Target, Immunity protein 8 from Eubacteriales: MEDIFYLSTKKINVKDINKIAEKVNVKSTFIPKTLDVLEIEYCDGITASWFNMSLCEFQEPEDEKFLNDNKIEAVFCISHHPRNLKIIMPHIKNVLKEYGGWIGNDNEKFQPWFNLENIESFEYQI

Starting design, a 63-residue minibinder: SEEDRRKFEAKLQTAFDYLVEEYINSGDKGAALARIERFLRLLPVRYDHFNRMEARKERRRNR

Co-folded model of the target and the binder:
Amino acid sequence: MEDIFYLSTKKINVKDINKIAEKVNVKSTFIPKTLDVLEIEYCDGITASWFNMSLCEFQEPEDEKFLNDNKIEAVFCISHHPRNLKIIMPHIKNVLKEYGGWIGNDNEKFQPWFNLENIESFEYQI
Amino acid sequence: SEEDRRKFEAKLQTAFDYLVEEYINSGDKGAALARIERFLRLLPVRYDHFNRMEARKERRRNR
Repeated sequence: MEDIFYLSTKKINVKDINKIAEKVNVKSTFIPKTLDVLEIEYCDGITASWFNMSLCEFQEPEDEKFLNDNKIEAVFCISHHPRNLKIIMPHIKNVLKEYGGWIGNDNEKFQPWFNLENIESFEYQI
Repeated sequence: SEEDRRKFEAKLQTAFDYLVEEYINSGDKGAALARIERFLRLLPVRYDHFNRMEARKERRRNR
């Protein structure tokens, strides 16, 4: 499993991500009560988990400053198998279209990061 | 931390308890059981995520 991050300036939750999943006709979704996670089966055997992270989980000053400077209101950790990312990408692109923001990585300042305009550079690296 | 792990596990227990309550009260027992099975199948994924995020916090704290 590998993690990438979706960073949004909008106050959105797993239900908002799920609405977009419905638009791309995923096989099934599951949001357990009291957990801030969306479990998706995109097609047979191709799954990912979108964990809605509390912003206070980013306790280090550099992370907190980054989130504040960029007015990030929501962070999702997308846990996926690396081979599946191409199948997940249409959902990611539609999330970016609807809510804006960036896909980032588990590095300093979430770099490298990609918006809707350059997300294909990320896709080709897969 | 041990406190964060206890909170994480308490949330998992609460979520499971809700699924059991749905099963007890559901007119569609098959669908409710499928959700319980899915939740249990995904427990390793949730623990792996928790552990990766704890490791991330530790790496960042040590820099």

The site was a patch of strands and loops where the target's hydrophobic Phe30, Leu35 and Phe51 lay among acidic residues. The binder's first helix rested against the target loop from Lys33 to Leu35. Its second helix crossed the strands, set Phe39 and His49 against nonpolar side chains, and paired arginines with target Asp3, Glu39, Asp63 and Asp106. All structures and binding outcomes here were predicted by computer, not measured.

Glutamate in place of Thr14 was predicted to bind more tightly. Both side chains sat against target Thr34 from the first helix, so the local contact did not explain the gain. Elsewhere, binder Lys11 gained a backbone hydrogen bond to target Thr34, Lys57 formed a salt bridge with target Glu57, and Phe39 traded target Phe30 for Leu35. This mutant became the current lead.

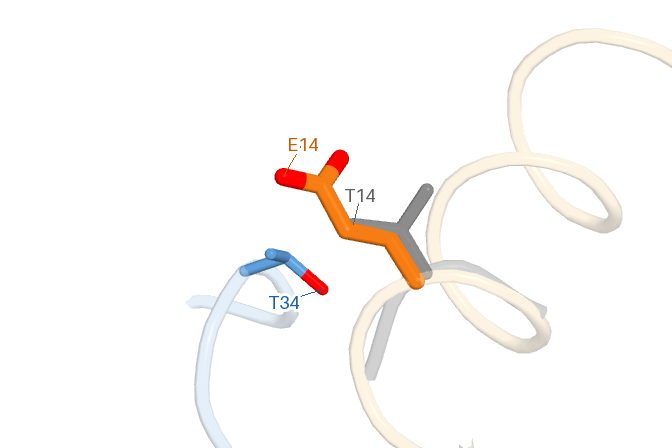
Glutamate in place of Thr14 beside target Thr34, with the old side chain gray, the new one orange and the target blue. These views use one predicted model apiece and draw its polar contacts as dashes; only those that persist from model to model count as bonds in the text.

With asparagine in place of Tyr18 and serine in place of Arg52, computed binding went down sharply. Tyr18 had leaned on target Lys33, while Arg52 had a salt bridge to target Asp3 and a hydrogen bond to Ser79. The shorter side chains probably could not reach these partners, but the mutant had no reliable bound structure to inspect.

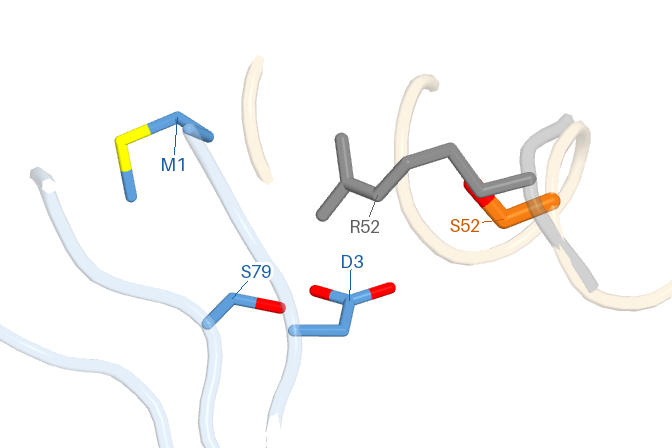
Serine in place of Arg52, with target Met1, Asp3 and Ser79.

Glutamate in place of both Tyr18 and Ala55 was computed to be highly unfavorable. The binder could not be placed with confidence. Ala55 had no lasting target contact, so the cost may have come from losing the tyrosine's packing against target Lys33 or from bringing more negative charge to an acidic surface.

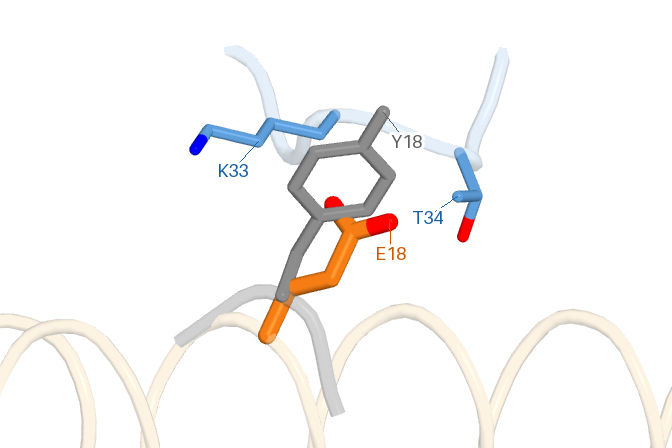
Glutamate in place of Tyr18, with target Lys33 and Thr34.

Arginine in place of Asp48 made predicted binding much weaker. The aspartate, on the second helix, had made no consistent contact with the target, and the mutant's position was uncertain. The contacts offered no explanation, and the current lead was kept.

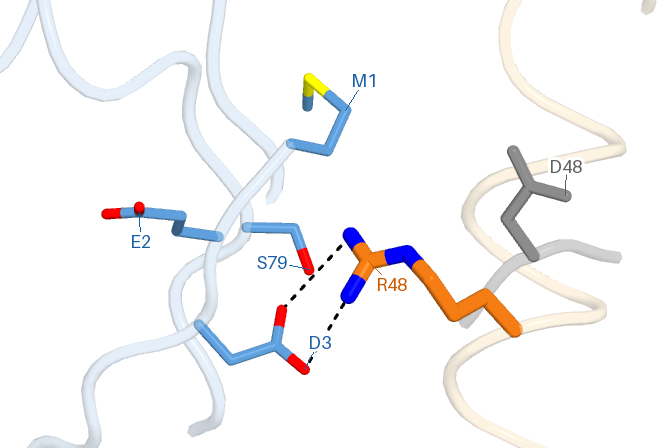
Arginine in place of Asp48, with target Met1, Glu2, Asp3 and Ser79.

A mutant with isoleucine in place of Ala15 and alanine in place of Arg56 was predicted to bind far more weakly. Ala15 had fitted against target Leu35, where a branched side chain might have been crowded. Arg56 had paired with target Asp106 and touched Phe110, and alanine could supply neither its charge nor its reach. No trustworthy complex emerged, and the two effects could not be separated.

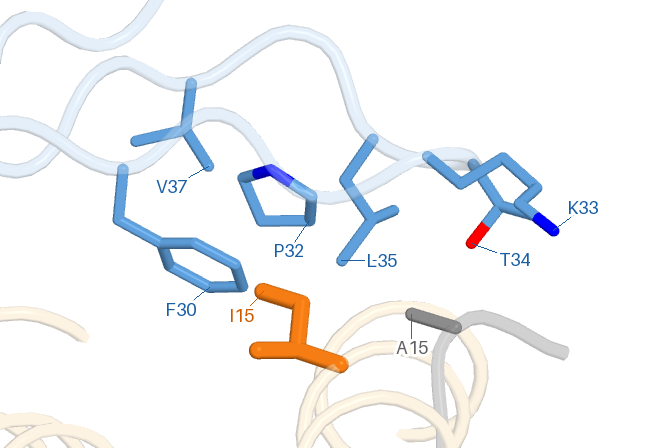
Isoleucine in place of Ala15, with target residues including Pro32, Thr34 and Leu35.

Lysine in place of Arg38 and proline in place of Arg60 left computed binding about level. Lysine preserved the hydrogen bond to target Ser28 and the packing against Phe30. Proline, near the end of the second helix, gave up a salt bridge to target Asp63, which suggested that this pairing was dispensable. Neither substitution was carried forward.

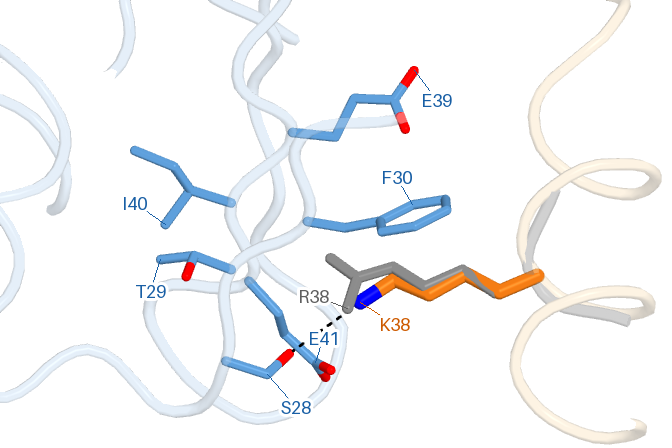
Lysine in place of Arg38, with target residues including Ser28, Phe30 and Glu39.

With histidine in place of Phe39 and tyrosine in place of Arg56, predicted binding was far weaker. Phe39 had covered target Pro32 and Leu35, a nonpolar surface probably less suited to histidine, and tyrosine lacked the charge that had paired Arg56 with target Asp106. Either could have been responsible, and the bound arrangement remained unresolved.

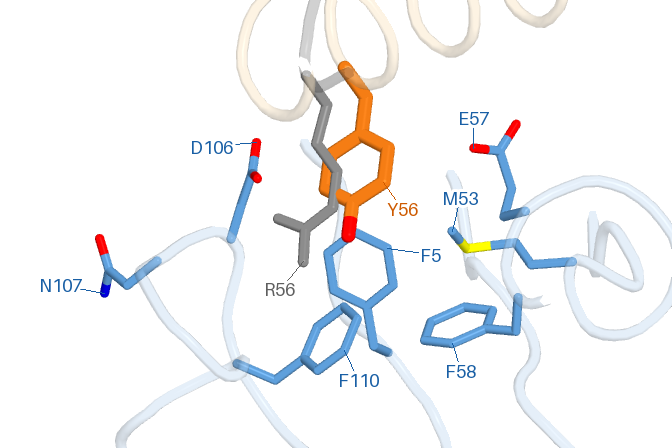
Tyrosine in place of Arg56, with target residues including Met53, Asp106 and Phe110.

Leucine in place of Arg46, together with methionine in place of Arg63, sent computed binding up sharply. Arg46 had touched target Leu35 and paired with Glu39, whereas leucine settled against target Val37 and Phe51. Binder Arg38 took over the Glu39 salt bridge, and binder Phe39 and Leu42 gained contact with target Phe30. The terminal methionine lost the arginine's bridge to target Glu108 and found no regular partner. Better hydrophobic packing at position 46 seemed the likely reason, although neither substitution was tested alone. Both entered the current lead.

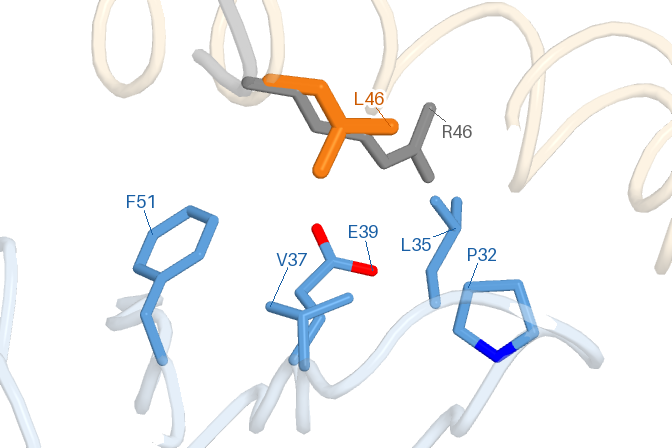
Leucine in place of Arg46, with target Pro32, Leu35, Val37, Glu39 and Phe51.

Phenylalanine in place of Leu46 and histidine in place of Arg60 were computed to be roughly neutral together. The phenyl ring kept target Val37 and Phe51 and also reached Leu35 and Glu39, but binder Arg38 lost its bridge to Glu39. Histidine rested against target Glu60, which the arginine had only grazed. Position 46 appeared to have room for a larger hydrophobic residue, but the current lead stood.

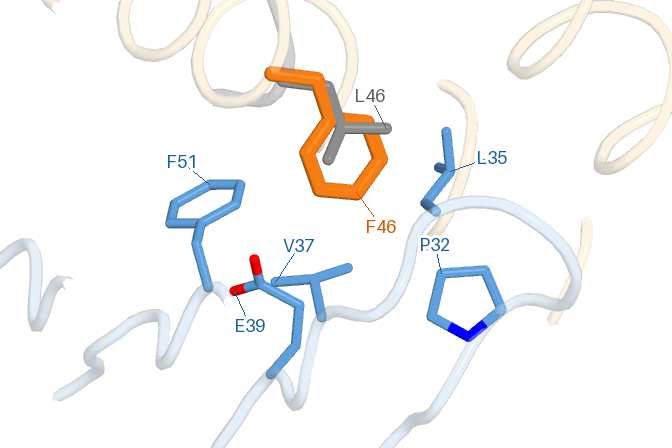
Phenylalanine in place of Leu46, with target Pro32, Leu35, Val37, Glu39 and Phe51.

With lysine in place of Glu14 and alanine in place of Asp48, predicted binding hardly moved. Lysine lay against target Thr34 just as glutamate had, suggesting that the sign of the charge mattered little there. Alanine, like the aspartate, made no lasting target contact. Binder Glu22 picked up a salt bridge to target Lys33, but there was no net gain and neither substitution was kept.

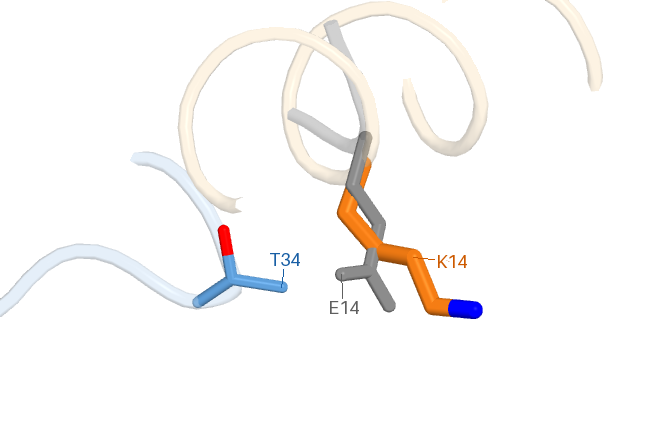
Lysine in place of Glu14, beside target Thr34.

Arginine in place of Asp48 and histidine in place of Phe50 made predicted binding stronger. Where the aspartate had lacked a partner, arginine paired with target Asp3, lay along target Met1 and hydrogen-bonded to its backbone. Neither side chain at position 50 engaged the target consistently. The same arginine had earlier been computed to be very costly, so its effect apparently depended on His50 or on the Leu46 and Met63 acquired since. Both substitutions joined the current lead.

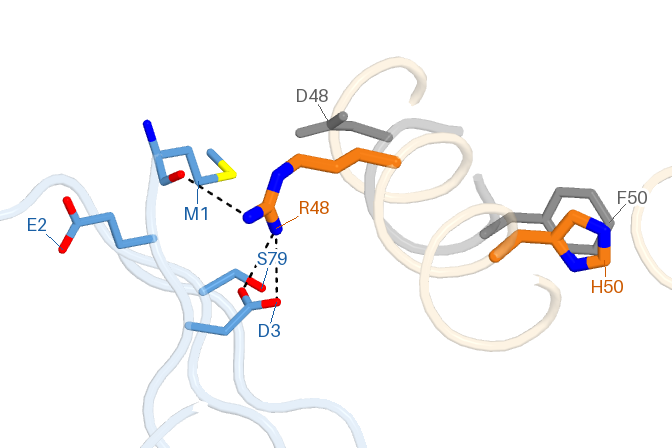
Arginine in place of Asp48 and histidine in place of Phe50, with target Met1, Glu2, Asp3 and Ser79.

Glutamate in place of Lys11 left computed binding essentially unchanged. This first-helix residue held target Thr34 through a backbone hydrogen bond both before and after, which probably explained why reversing the side chain's charge had so little effect. The lysine stayed.

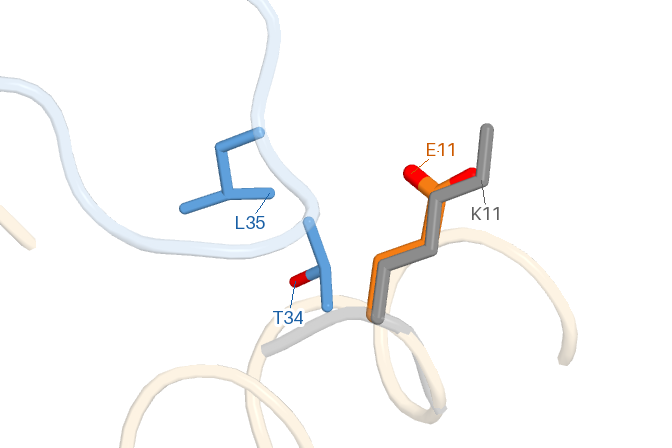
Glutamate in place of Lys11, with target Thr34 and Leu35.

Histidine in place of Arg48, combined with alanine in place of Arg56, was computed to be unfavorable. Histidine still touched target Met1 but lost the bond to its backbone, and the salt bridge to target Asp3 gave way to a hydrogen bond. Arg56 by now only brushed the target, and alanine made no regular contact. The lost charge at position 48 seemed the likelier cause, though the alanine may have contributed.

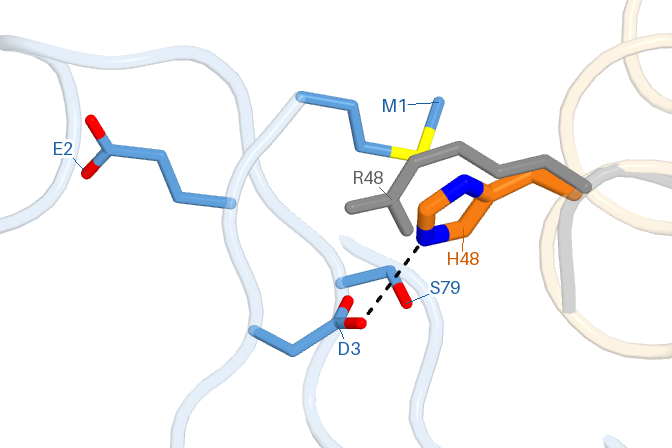
Histidine in place of Arg48, with target Met1, Glu2, Asp3 and Ser79.

The mutant with arginine in place of Leu42 was predicted to bind more weakly. From the second helix, leucine had pressed against target Phe30 and Glu39. Arginine formed a salt bridge with Glu39 and hydrogen bonds to target Thr47 and Ser49, but it left Phe30, and binder Arg38 lost its own bridge to Glu39. The new polar bonds probably did not repay the lost hydrophobic packing and the cost of drawing a charge out of water.

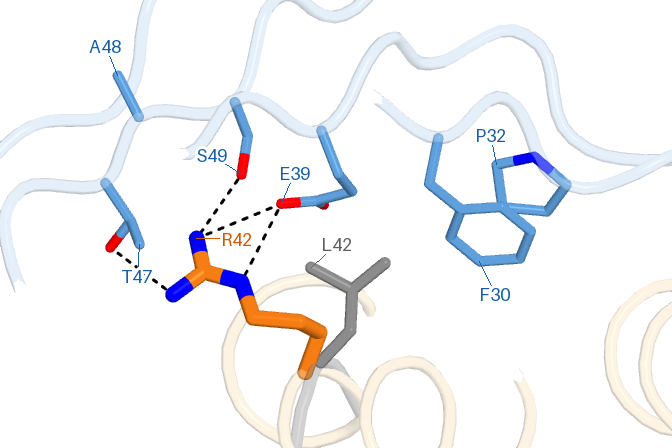
Arginine in place of Leu42, with target residues including Phe30, Glu39, Thr47 and Ser49.

Lysine in place of Arg38, this time alone, made little difference to predicted binding. It kept the hydrogen bond to target Ser28 and the contact with Phe30 while giving up the salt bridge to target Glu39. That bridge therefore seemed to add little. The current lead retained its arginine.

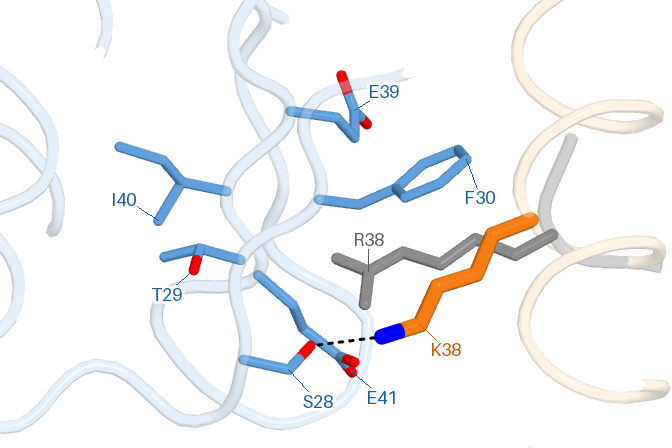
Lysine in place of Arg38, with target residues including Ser28, Phe30 and Glu39.

With glutamate in place of His49, computed binding went down. Histidine had nestled against target Phe51 and Cys77. Glutamate kept only Phe51 and brought its negative charge close to target Asp3, so repulsion and reduced packing were both plausible causes.

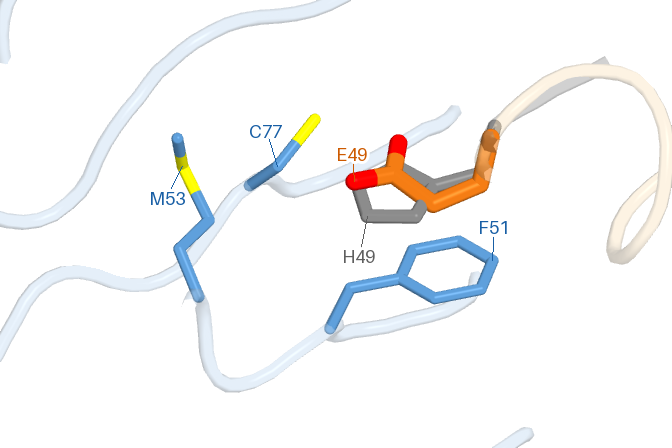
Glutamate in place of His49, with target Phe51, Met53 and Cys77.

Glutamate in place of Arg38 and tryptophan in place of Arg48 made predicted binding far weaker. Glutamate still touched target Phe30 but lost the bonds to Ser28 and Glu39. Tryptophan covered target Met1 and Asp3 without the arginine's hydrogen bond or salt bridge. Removing two positive charges and adding a negative one probably suited this acidic surface poorly, though each substitution's share was unknown.

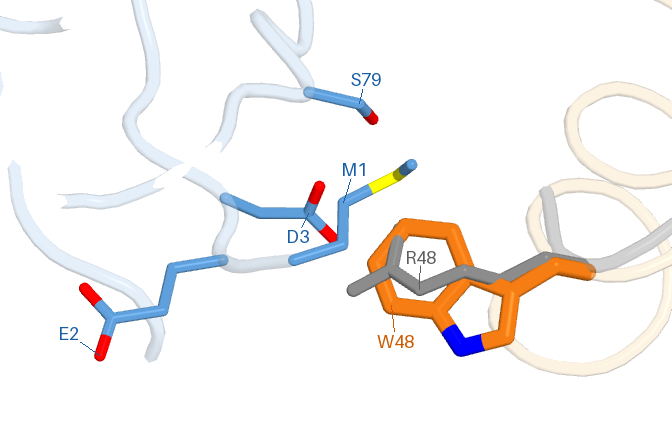
Tryptophan in place of Arg48, with target Met1, Glu2, Asp3 and Ser79.

Methionine in place of Tyr18 was computed to be about neutral. It lay against target Lys33 as the tyrosine had, suggesting that a long nonpolar side chain could stand in for the aromatic ring. It was not adopted.

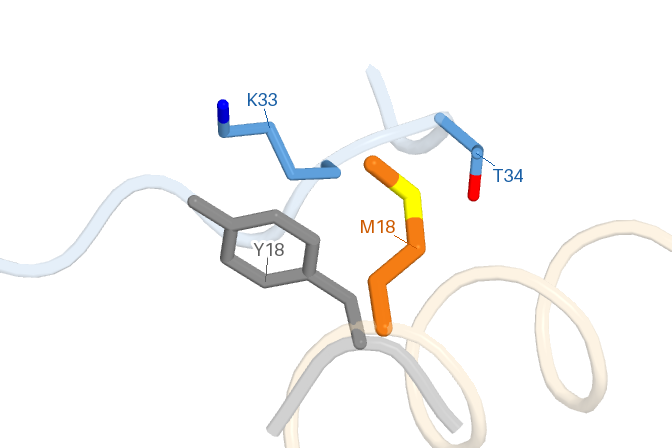
Methionine in place of Tyr18, with target Lys33 and Thr34.

The best design overall carried glutamate in place of Thr14, leucine in place of Arg46, arginine in place of Asp48, histidine in place of Phe50 and methionine in place of Arg63. It was predicted to bind far more tightly than the starting design, and its interface was modelled with confidence.

Final design: SEEDRRKFEAKLQEAFDYLVEEYINSGDKGAALARIERFLRLLPVLYRHHNRMEARKERRRNM

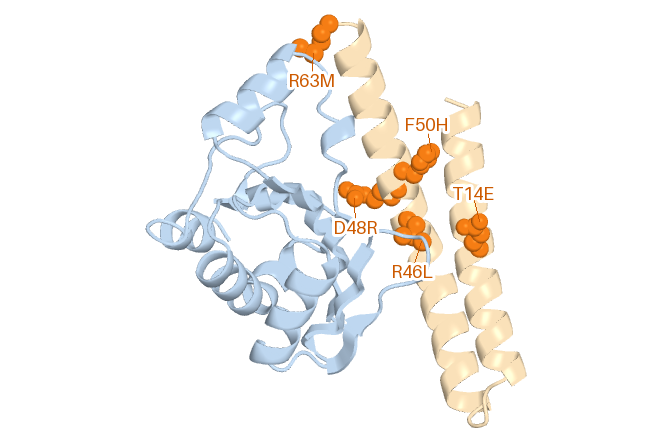
The whole final complex, with the target pale blue, the binder pale orange and the side chains that differ from the start shown as orange spheres.

The predictions favored a hydrophobic center on the binder's second helix, flanked by positive charge. Binder Phe39, Leu42, Val45 and Leu46 together covered target Phe30, Pro32, Leu35 and Phe51, and binder His49 extended the packing to target Cys77. Leucine or phenylalanine served at position 46. At the edges, arginine or lysine at position 38 reached target Ser28 and Phe30, while binder Arg48 and Arg52 paired with target Asp3, although Arg48 was favorable only in a design that also had Leu46, His50 and Met63. On the first helix, the favored designs kept the small Ala15 against target Leu35 and tyrosine or methionine at position 18 against target Lys33, while positions 11 and 14 accepted either charge.

The predictions disfavored arginine at position 42, and probably at 46, as well as glutamate at 49 near target Asp3. With less certainty, because the substitutions came in pairs, they also argued against short polar or acidic residues at 18, a bulkier residue at 15, a polar ring at 39, acids at 38 and 55, and removing the positive charge at 48, 52 or 56.